Scientist: The target is the sulfur carrier subunit of molybdopterin synthase from Gammaproteobacteria. Where does our antibody Fv sit on it?

Colleague: Across a surface of helices, loops and strand edges, with both hydrophobic and charged side chains. Every structure and binding effect here is inferred by computation, not observed.

Scientist: The target sequence is MTVAAVQVNVLFFASIREAVGVDRIQVAIKGEHNDIAAVIDKLCQQNPCWAVVIKSRKVLAALNQEMAHFDSTVSDGDEIALFPPVTGG

The starting Fv is VH: EVQLLESGGGLVQPGGSLRLSCAASGFISDGADFSWVRQAPGKGLEWVSAIDGNDGTTYYADSVKGRFTISRDNSKNTLYLQMNSLRAEDTAVYYCAKILVGGMVFMFWGQGTLVTVSS VL: DIVMTQSPDSLAVSLGERATINCKSSQSLLEDEDDPDDLAWYQQKPGQPPKLLIYWASYQSSGVPDRFSGSGSGTDFTLTISSLQAEDVAVYYCQQDYQLPPTFGQGTKVEIK

Computed backbone of the complex, before any changes:
Amino acid sequence: MTVAAVQVNVLFFASIREAVGVDRIQVAIKGEHNDIAAVIDKLCQQNPCWAVVIKSRKVLAALNQEMAHFDSTVSDGDEIALFPPVTGG
Amino acid sequence: EVQLLESGGGLVQPGGSLRLSCAASGFISDGADFSWVRQAPGKGLEWVSAIDGNDGTTYYADSVKGRFTISRDNSKNTLYLQMNSLRAEDTAVYYCAKILVGGMVFMFWGQGTLVTVSS
Amino acid sequence: DIVMTQSPDSLAVSLGERATINCKSSQSLLEDEDDPDDLAWYQQKPGQPPKLLIYWASYQSSGVPDRFSGSGSGTDFTLTISSLQAEDVAVYYCQQDYQLPPTFGQGTKVEIK
């Protein structure tokens, strides 16, 4: 085992939370490249029913309460919020 | 950083077969979705195939249905494209790409591998 | 299939000037009022793979300079480079992901005037 695991908290908001049915989950991830995309992939792998929900929607991410990109690096203890985009006029 | 590297391209006669590989370095989850996209020399981009990492569902462009098969081997972190019954119009650079958002947005692309089909 | 048509096919712009690329879809890419349109833009420099610039019509991908912006809705979309730099010489493609198969525009070549 050459790479330490990273534990992140994923919080679900708005229509994402309603569809998933829970507020949050903790995700453990290993590897050399730990970004938000990898966390979402792992989350979907571990929760196939949620994969359908998450992949059928446009989803934005925030990292520690700041808007982030899917290739933003995550660290142990980080908090990722998943929520739908707003197009409202 | 996720890096994708395609291989297996080359020169082949019409009716022949090739298998392309796309090796991922860095982190790749078993749940990740991937696609093949091709570009004929001097031409634009054409989607070829995709695979859903969660349930293994495969999708194909009409131009390749029945001839091409996308697959993956999670133990080797490798995506494949088996191309059979090749035609001259299949000549292109073939890219593998990781799909990072819902639908077909291609976030990470490999460097491409050239397939030439000629007699 | 949804046909994506770009204009112009090629464009020459002086350094520091605005470049505007248009993309028109054969049908609306609007999911519904609360969702962004299913339109992406890619940059492809000579000898390189495409790079994602914009997704959902107006959201910038990571590492994309602020001078790149996307706009438009429905069937008419625009990629704007507010102040062209030398490294922006490339071919630009729009792409719909509204339905399978995802389809690309024919490309717009941007050059320095």

Numbering runs sequentially along each chain. H: and L: mark the heavy and light chains, and target residues have no prefix. Each candidate is compared with the parent, the best design so far.

The first mutation is H:Phe108Tyr, in CDR-H3, where the phenylalanine rests against Asp71. What happens?

Colleague: It is predicted to bind better and becomes the parent. The ring stays against Asp71, and the added hydroxyl hydrogen-bonds to Asp35, which probably explains the gain.

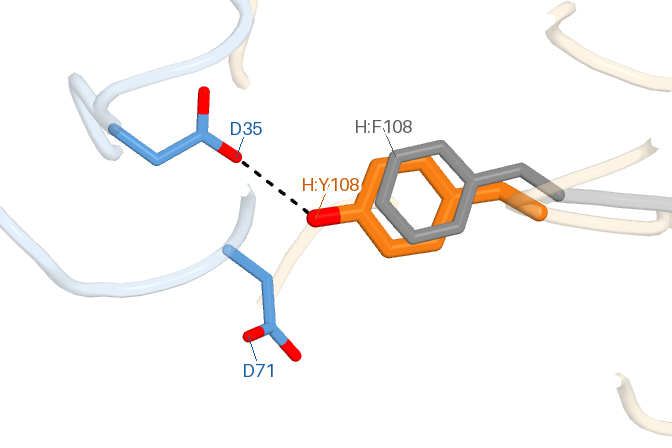
H:Phe108Tyr near Asp35 and Asp71, with the old side chain gray, the new one orange and target residues blue. Dashes in these pictures mark polar contacts in a single prediction; only those that persist from model to model count as bonds in the text.

Scientist: What about L:Asp32Leu with L:Glu33His, in CDR-L1? The aspartate has no steady contact, and the glutamate grazes Thr87.

Colleague: Predicted binding is weaker. Neither replacement holds a contact, though H:Phe27 picks up His33 and Asn34. The contacts don't explain the decline.

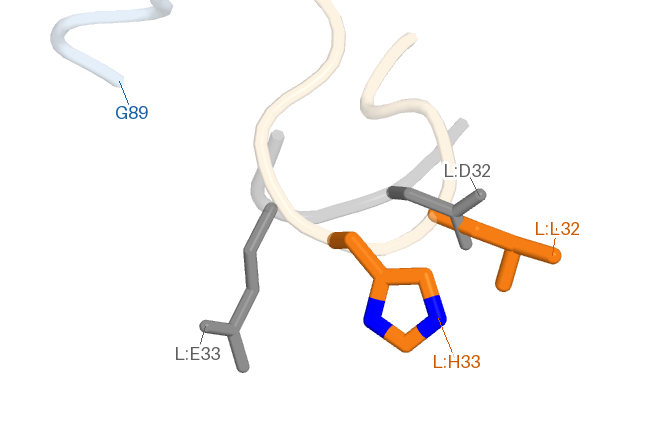
L:Asp32Leu and L:Glu33His, with the target's Gly89.

Scientist: Next come H:Val101Phe and L:Asp35Glu. The CDR-H3 valine lies against Ile40, Lys55 and Phe70, while the CDR-L1 aspartate just brushes Thr87.

Colleague: This candidate is predicted to bind better, so both mutations carry forward. H:Phe101 meets Ile40, Ile54, Val59 and Phe70, L:Glu35 comes near Arg57 and Lys58, and H:Tyr108 stops packing on Asp71. Fuller hydrophobic packing and a longer reach toward positive charges could each help.

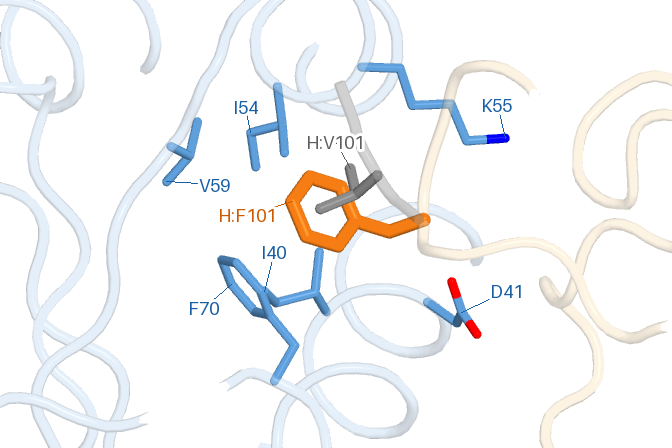
H:Val101Phe among Ile40, Ile54, Lys55, Val59 and Phe70.

Scientist: And H:Asp30Tyr in CDR-H1 with H:Gly102Phe in CDR-H3? The old residues make only glancing contact, with Gln45 and Lys55 respectively.

Colleague: The pair is predicted to bind worse. Yet H:Tyr30 lies against Ile29, Lys42 and Gln45, H:Phe102 meets Lys55 and Phe70, and H:Gly26 gains a backbone hydrogen bond with His33. Perhaps bulky rings suit these lysine-lined spots poorly, despite the added contact.

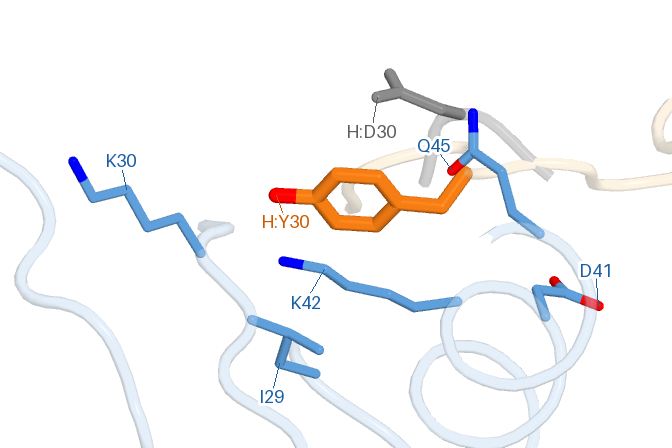
H:Asp30Tyr beside Ile29, Lys42 and Gln45.

Scientist: Take H:Asn54Asp with L:Asp34Glu. The CDR-H2 asparagine hydrogen-bonds to Lys55, and the CDR-L1 aspartate skims Pro85 and Thr87.

Colleague: Predicted binding weakens. H:Asp54 forms a salt bridge with Lys55, L:Glu34 stays peripheral, and H:Ile28 gains contact with Lys30. Since H:Asp33 and H:Asp52 already pair with Lys55, a third carboxylate might crowd like charges, though the light-chain mutation could also be responsible.

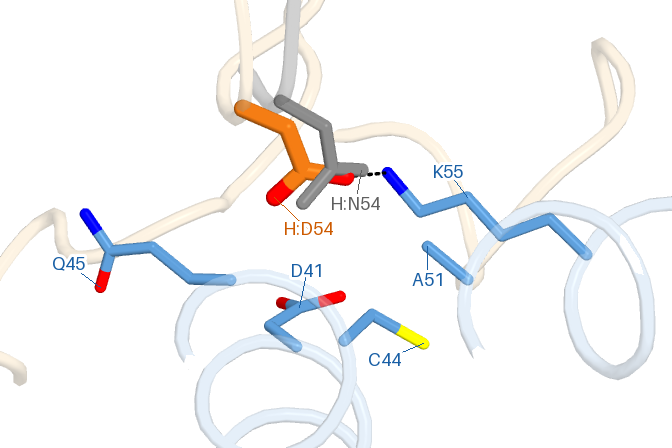
H:Asn54Asp near Cys44, Ala51 and Lys55.

Scientist: How about H:Asp30Ser with H:Met107Glu? The aspartate grazes Gln45, and the CDR-H3 methionine sits against Ala37, Phe70 and Asp71.

Colleague: Predicted binding is far weaker, and the pose shifts. H:Glu107 has no steady partner, while the H:Ser30 backbone bonds to Asp41. CDR-H1 gains other contacts, but H:Lys98 loses its salt bridge to Asp41, H:Leu100 leaves Phe70, and H:Tyr108 releases Asp35. A carboxylate probably fits badly between an aromatic ring and another acid.

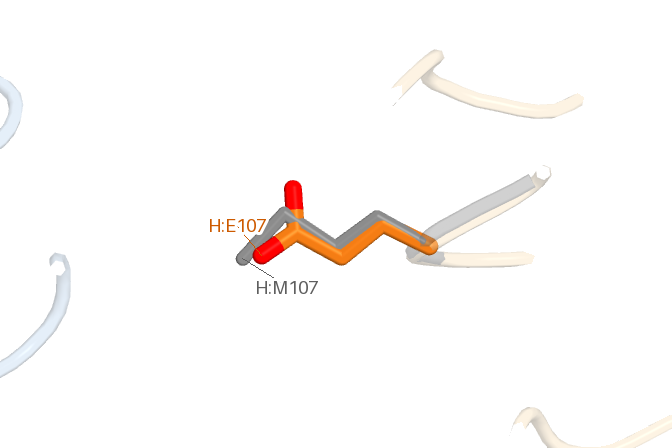
H:Met107Glu, with the old binder laid onto the new pose and no target residue close enough to draw.

Scientist: Now H:Asp30Ser comes with L:Tyr59Phe. Again the aspartate grazes Gln45, and the CDR-L2 tyrosine rests on Leu60.

Colleague: That is predicted to bind worse. H:Ser30 hydrogen-bonds to Gln45 and L:Phe59 keeps Leu60, so the contacts offer no clear cause. This milder decline with the same serine suggests that H:Met107Glu drove much of the previous one.

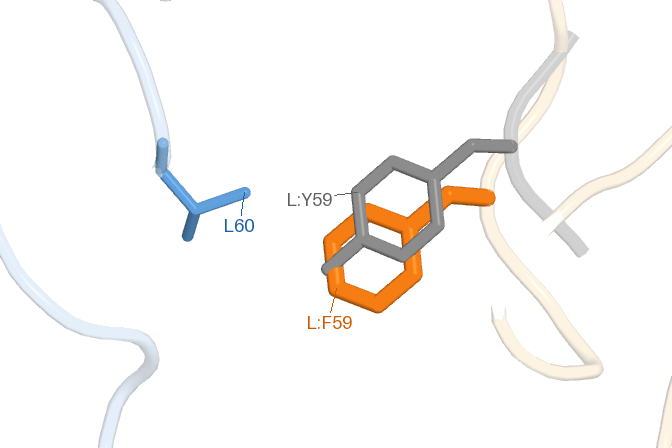
L:Tyr59Phe beside Leu60.

Scientist: What does H:Ala32Lys do alone? That CDR-H1 alanine sits at the edge of contact with Asp41.

Colleague: It is predicted to bind far worse, and no reliable pose emerges. A nearby acid might seem to invite lysine, but there may be no room for a long, charged side chain.

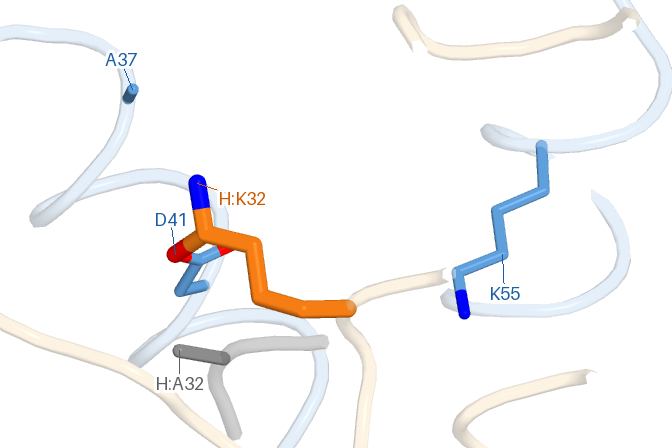
H:Ala32Lys with Ala37, Asp41 and Lys55.

Scientist: And its neighbor, H:Gly31Leu? The glycine lightly touches Asp41, Gln45 and Lys55.

Colleague: Predicted binding is much weaker. The leucine presses against Cys44 and Gln45, its backbone bonds to Lys55, and H:Phe101 also meets Lys55. Those gains don't account for the result; the loop may need glycine's small size or backbone freedom.

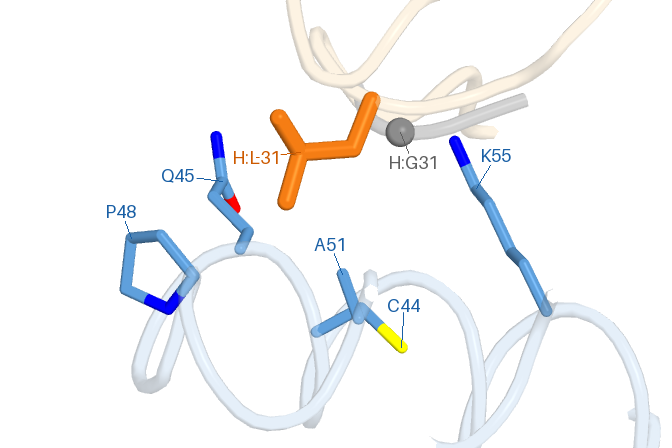
H:Gly31Leu near Cys44, Gln45 and Lys55, with the old binder laid onto the new pose.

Scientist: Consider H:Asp33Ser with H:Tyr108Phe. The CDR-H1 aspartate forms a salt bridge with Lys55, and the tyrosine hydrogen-bonds to Asp35.

Colleague: Together they are predicted to bind far worse. H:Ser33 holds no contact, and H:Phe108 returns to Asp71 without the hydrogen bond. The reversion undoes an earlier gain, and losing the salt bridge likely adds to the cost.

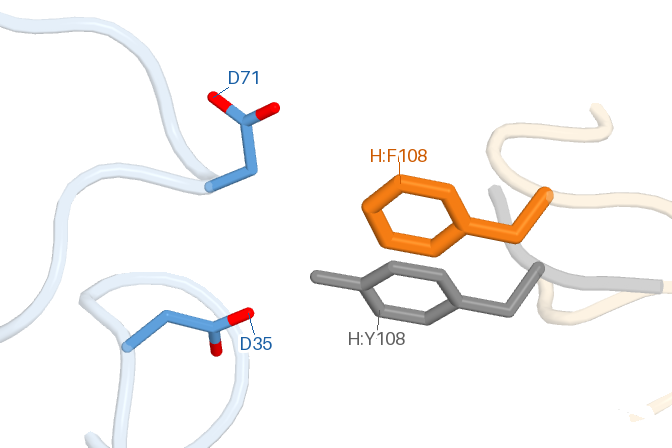
H:Tyr108Phe near Asp35 and Asp71.

Scientist: What about H:Phe101Tyr, where the ring nestles among Ile40, Ile54, Val59 and Phe70?

Colleague: Predicted binding is about the same, and the parent stays. Tyrosine keeps those contacts and adds a hydrogen bond to the Val59 backbone. That bond may only repay the cost of taking the hydroxyl out of water.

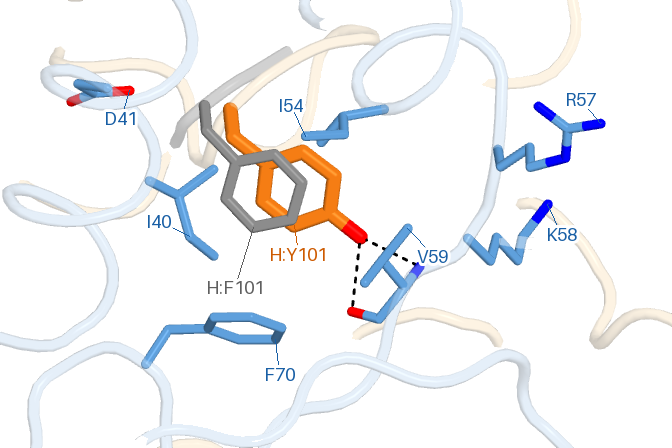
H:Phe101Tyr among Ile40, Ile54, Val59 and Phe70.

Scientist: Then there is H:Phe27Asn with H:Asp30Asn, both in CDR-H1. The ring lies along His33, Asn34 and Asp35, and the aspartate brushes Gln45.

Colleague: This candidate is predicted to bind worse. H:Asn27 retains only Asn34, while H:Asn30 still brushes Gln45. Reduced coverage of that target loop is a plausible cause.

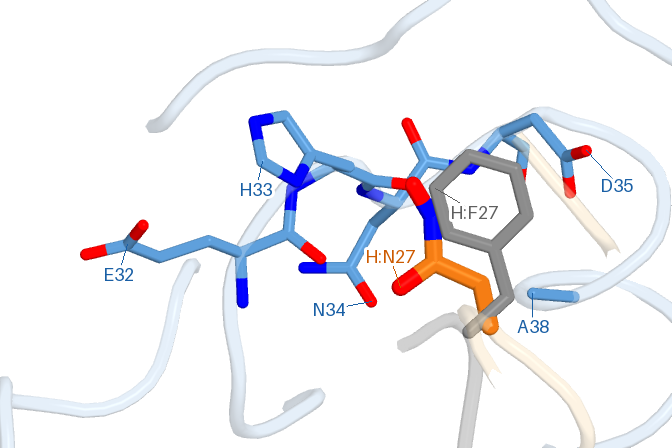
H:Phe27Asn beside His33, Asn34 and Asp35.

Scientist: How do L:Glu31Asp and L:Tyr55Trp fare? The CDR-L1 glutamate just reaches Lys58, and the framework tyrosine leans on Phe70.

Colleague: Predicted binding is far weaker. The shorter L:Asp31 loses touch with the target, while L:Trp55 still meets Phe70. The larger ring might crowd neighboring residues, but the contacts hardly explain so large a drop.

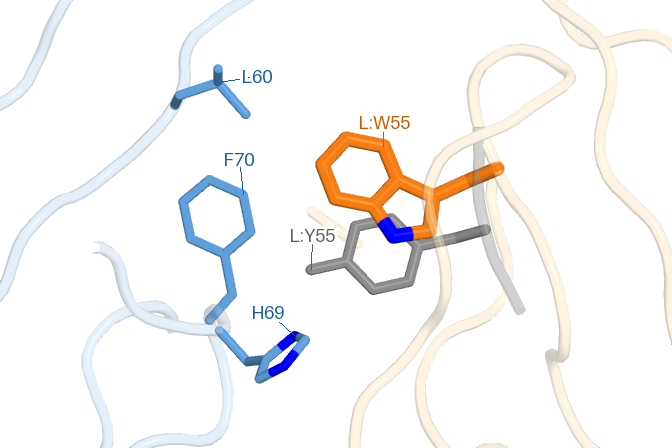
L:Tyr55Trp near Leu60, His69 and Phe70.

Scientist: Suppose H:Phe101Tyr comes with L:Tyr55Leu. Both old rings touch Phe70, and the phenylalanine also meets Ile40, Ile54 and Val59.

Colleague: The combination is predicted to bind worse. L:Leu55 keeps Phe70, but H:Tyr101 now contacts only Ile40 and Phe70. Because H:Phe101Tyr alone is neutral, suspicion falls on the leucine, which may support the surrounding packing less well.

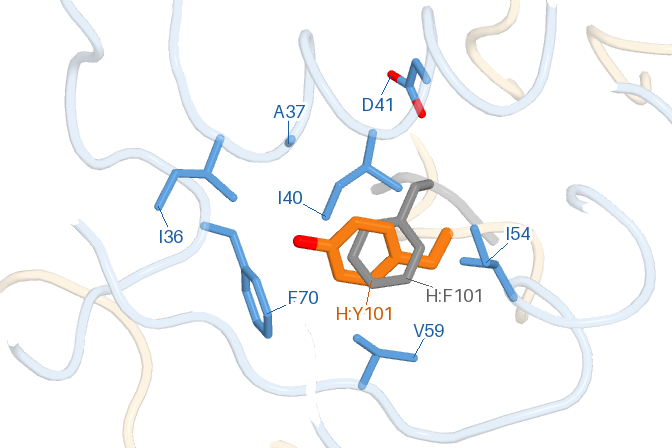
H:Phe101Tyr with Ile40, Ile54, Val59 and Phe70.

Scientist: And H:Ser29Asn with H:Asn54Ser? The CDR-H1 serine skims Ala38, Asp41 and Lys42, and the asparagine hydrogen-bonds to Lys55.

Colleague: Predicted binding is stronger, making this the parent. H:Asn29 hydrogen-bonds to the Ala38 backbone and rests against Lys42, while H:Ser54 keeps the bond to Lys55. A better grip on the helix and a compact partner for the lysine may both contribute.

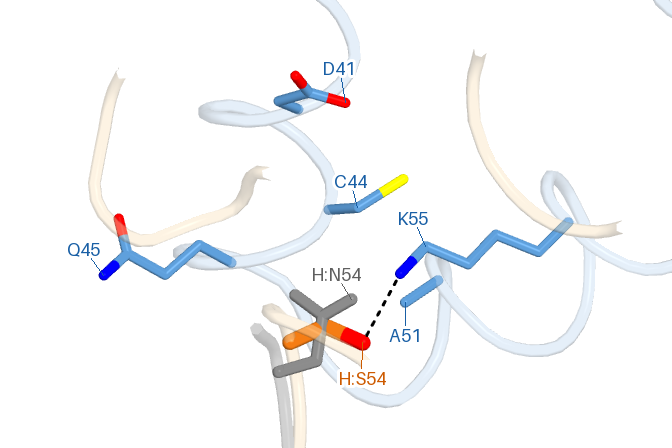
H:Asn54Ser near Cys44, Ala51 and Lys55.

Scientist: What happens with H:Asp30Asn alone, where the aspartate still only grazes Gln45?

Colleague: Predicted binding is essentially unchanged, so the parent stays. Asparagine makes the same faint contact, suggesting that the charge matters little. Although the parent differs, this also points to H:Phe27Asn as the costly half of that earlier pair.

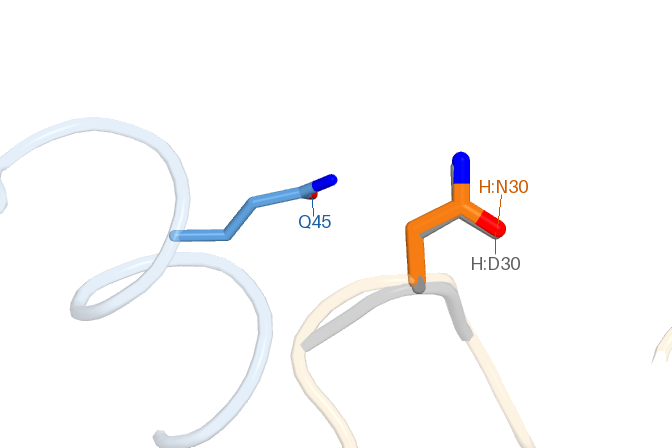
H:Asp30Asn beside Gln45.

Scientist: Next are H:Asp33Gly and H:Gly102Thr. The aspartate has its salt bridge to Lys55, which the glycine touches lightly.

Colleague: They are predicted to bind worse. H:Gly33 makes no steady contact. H:Thr102 lies against Lys55 and bonds to the backbones of Lys55 and Arg57, while H:Asp30 gains a salt bridge to Lys42 and hydrogen bonds to Gln45. These additions apparently fail to offset the lost Lys55 salt bridge, unless replacing H:Gly102 carries its own cost.

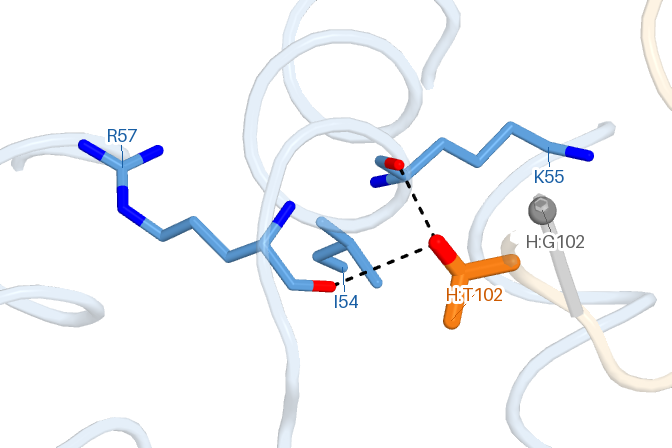
H:Gly102Thr near Ile54, Lys55 and Arg57.

Scientist: Which design comes out best overall?

Colleague: The one carrying H:Ser29Asn, H:Asn54Ser, H:Val101Phe, H:Phe108Tyr and L:Asp35Glu. It is predicted to bind far better than the start, with a confidently modelled interface.

Its sequence is VH: EVQLLESGGGLVQPGGSLRLSCAASGFINDGADFSWVRQAPGKGLEWVSAIDGSDGTTYYADSVKGRFTISRDNSKNTLYLQMNSLRAEDTAVYYCAKILFGGMVFMYWGQGTLVTVSS VL: DIVMTQSPDSLAVSLGERATINCKSSQSLLEDEDEPDDLAWYQQKPGQPPKLLIYWASYQSSGVPDRFSGSGSGTDFTLTISSLQAEDVAVYYCQQDYQLPPTFGQGTKVEIK

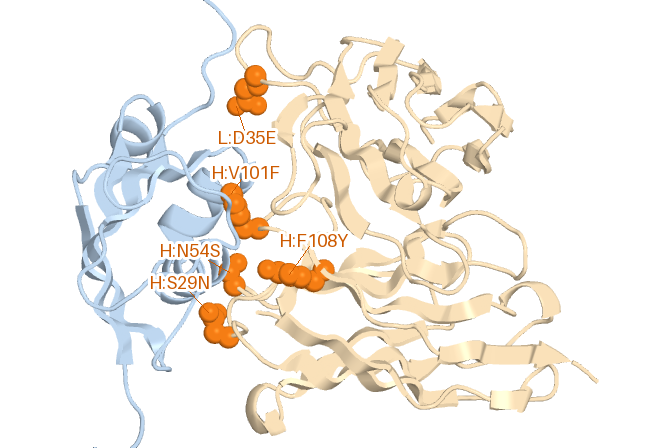
The final complex, with the target pale blue, the binder pale orange and side chains that differ from the start as orange spheres.

Scientist: So what does this target want from a binder?

Colleague: The predictions favor a hydrophobic center ringed by polar partners. An aromatic ring at H:101 covers Ile40, Ile54, Val59 and Phe70, and H:Leu100, H:Met107 and L:Tyr55 also gather on Phe70. L:Trp56 and L:Tyr59 cover Leu60, L:Pro36 lies against Lys58, Pro85 and Thr87, and H:Phe27 spans His33 to Asp35.

Around that center, Lys55 pairs with H:Asp33 and H:Asp52, with neutral H:Ser54 alongside. Lys58 pairs with L:Glu35 and L:Asp38, and Asp41 with H:Lys98. H:Asn29 bonds to the Ala38 backbone. Tyrosine is favored over phenylalanine at H:108, although its bond to Asp35 is not a steady feature of the final model.

The predictions argue against leucine at H:31 and lysine at H:32, where small residues seem preferable. Less firmly, because these mutations come in pairs, they discourage removing the acid at H:33, adding one at H:54 or H:107, shrinking H:Phe27, and replacing L:Tyr55 or H:Gly102. Extra contacts alone do not ensure stronger predicted binding.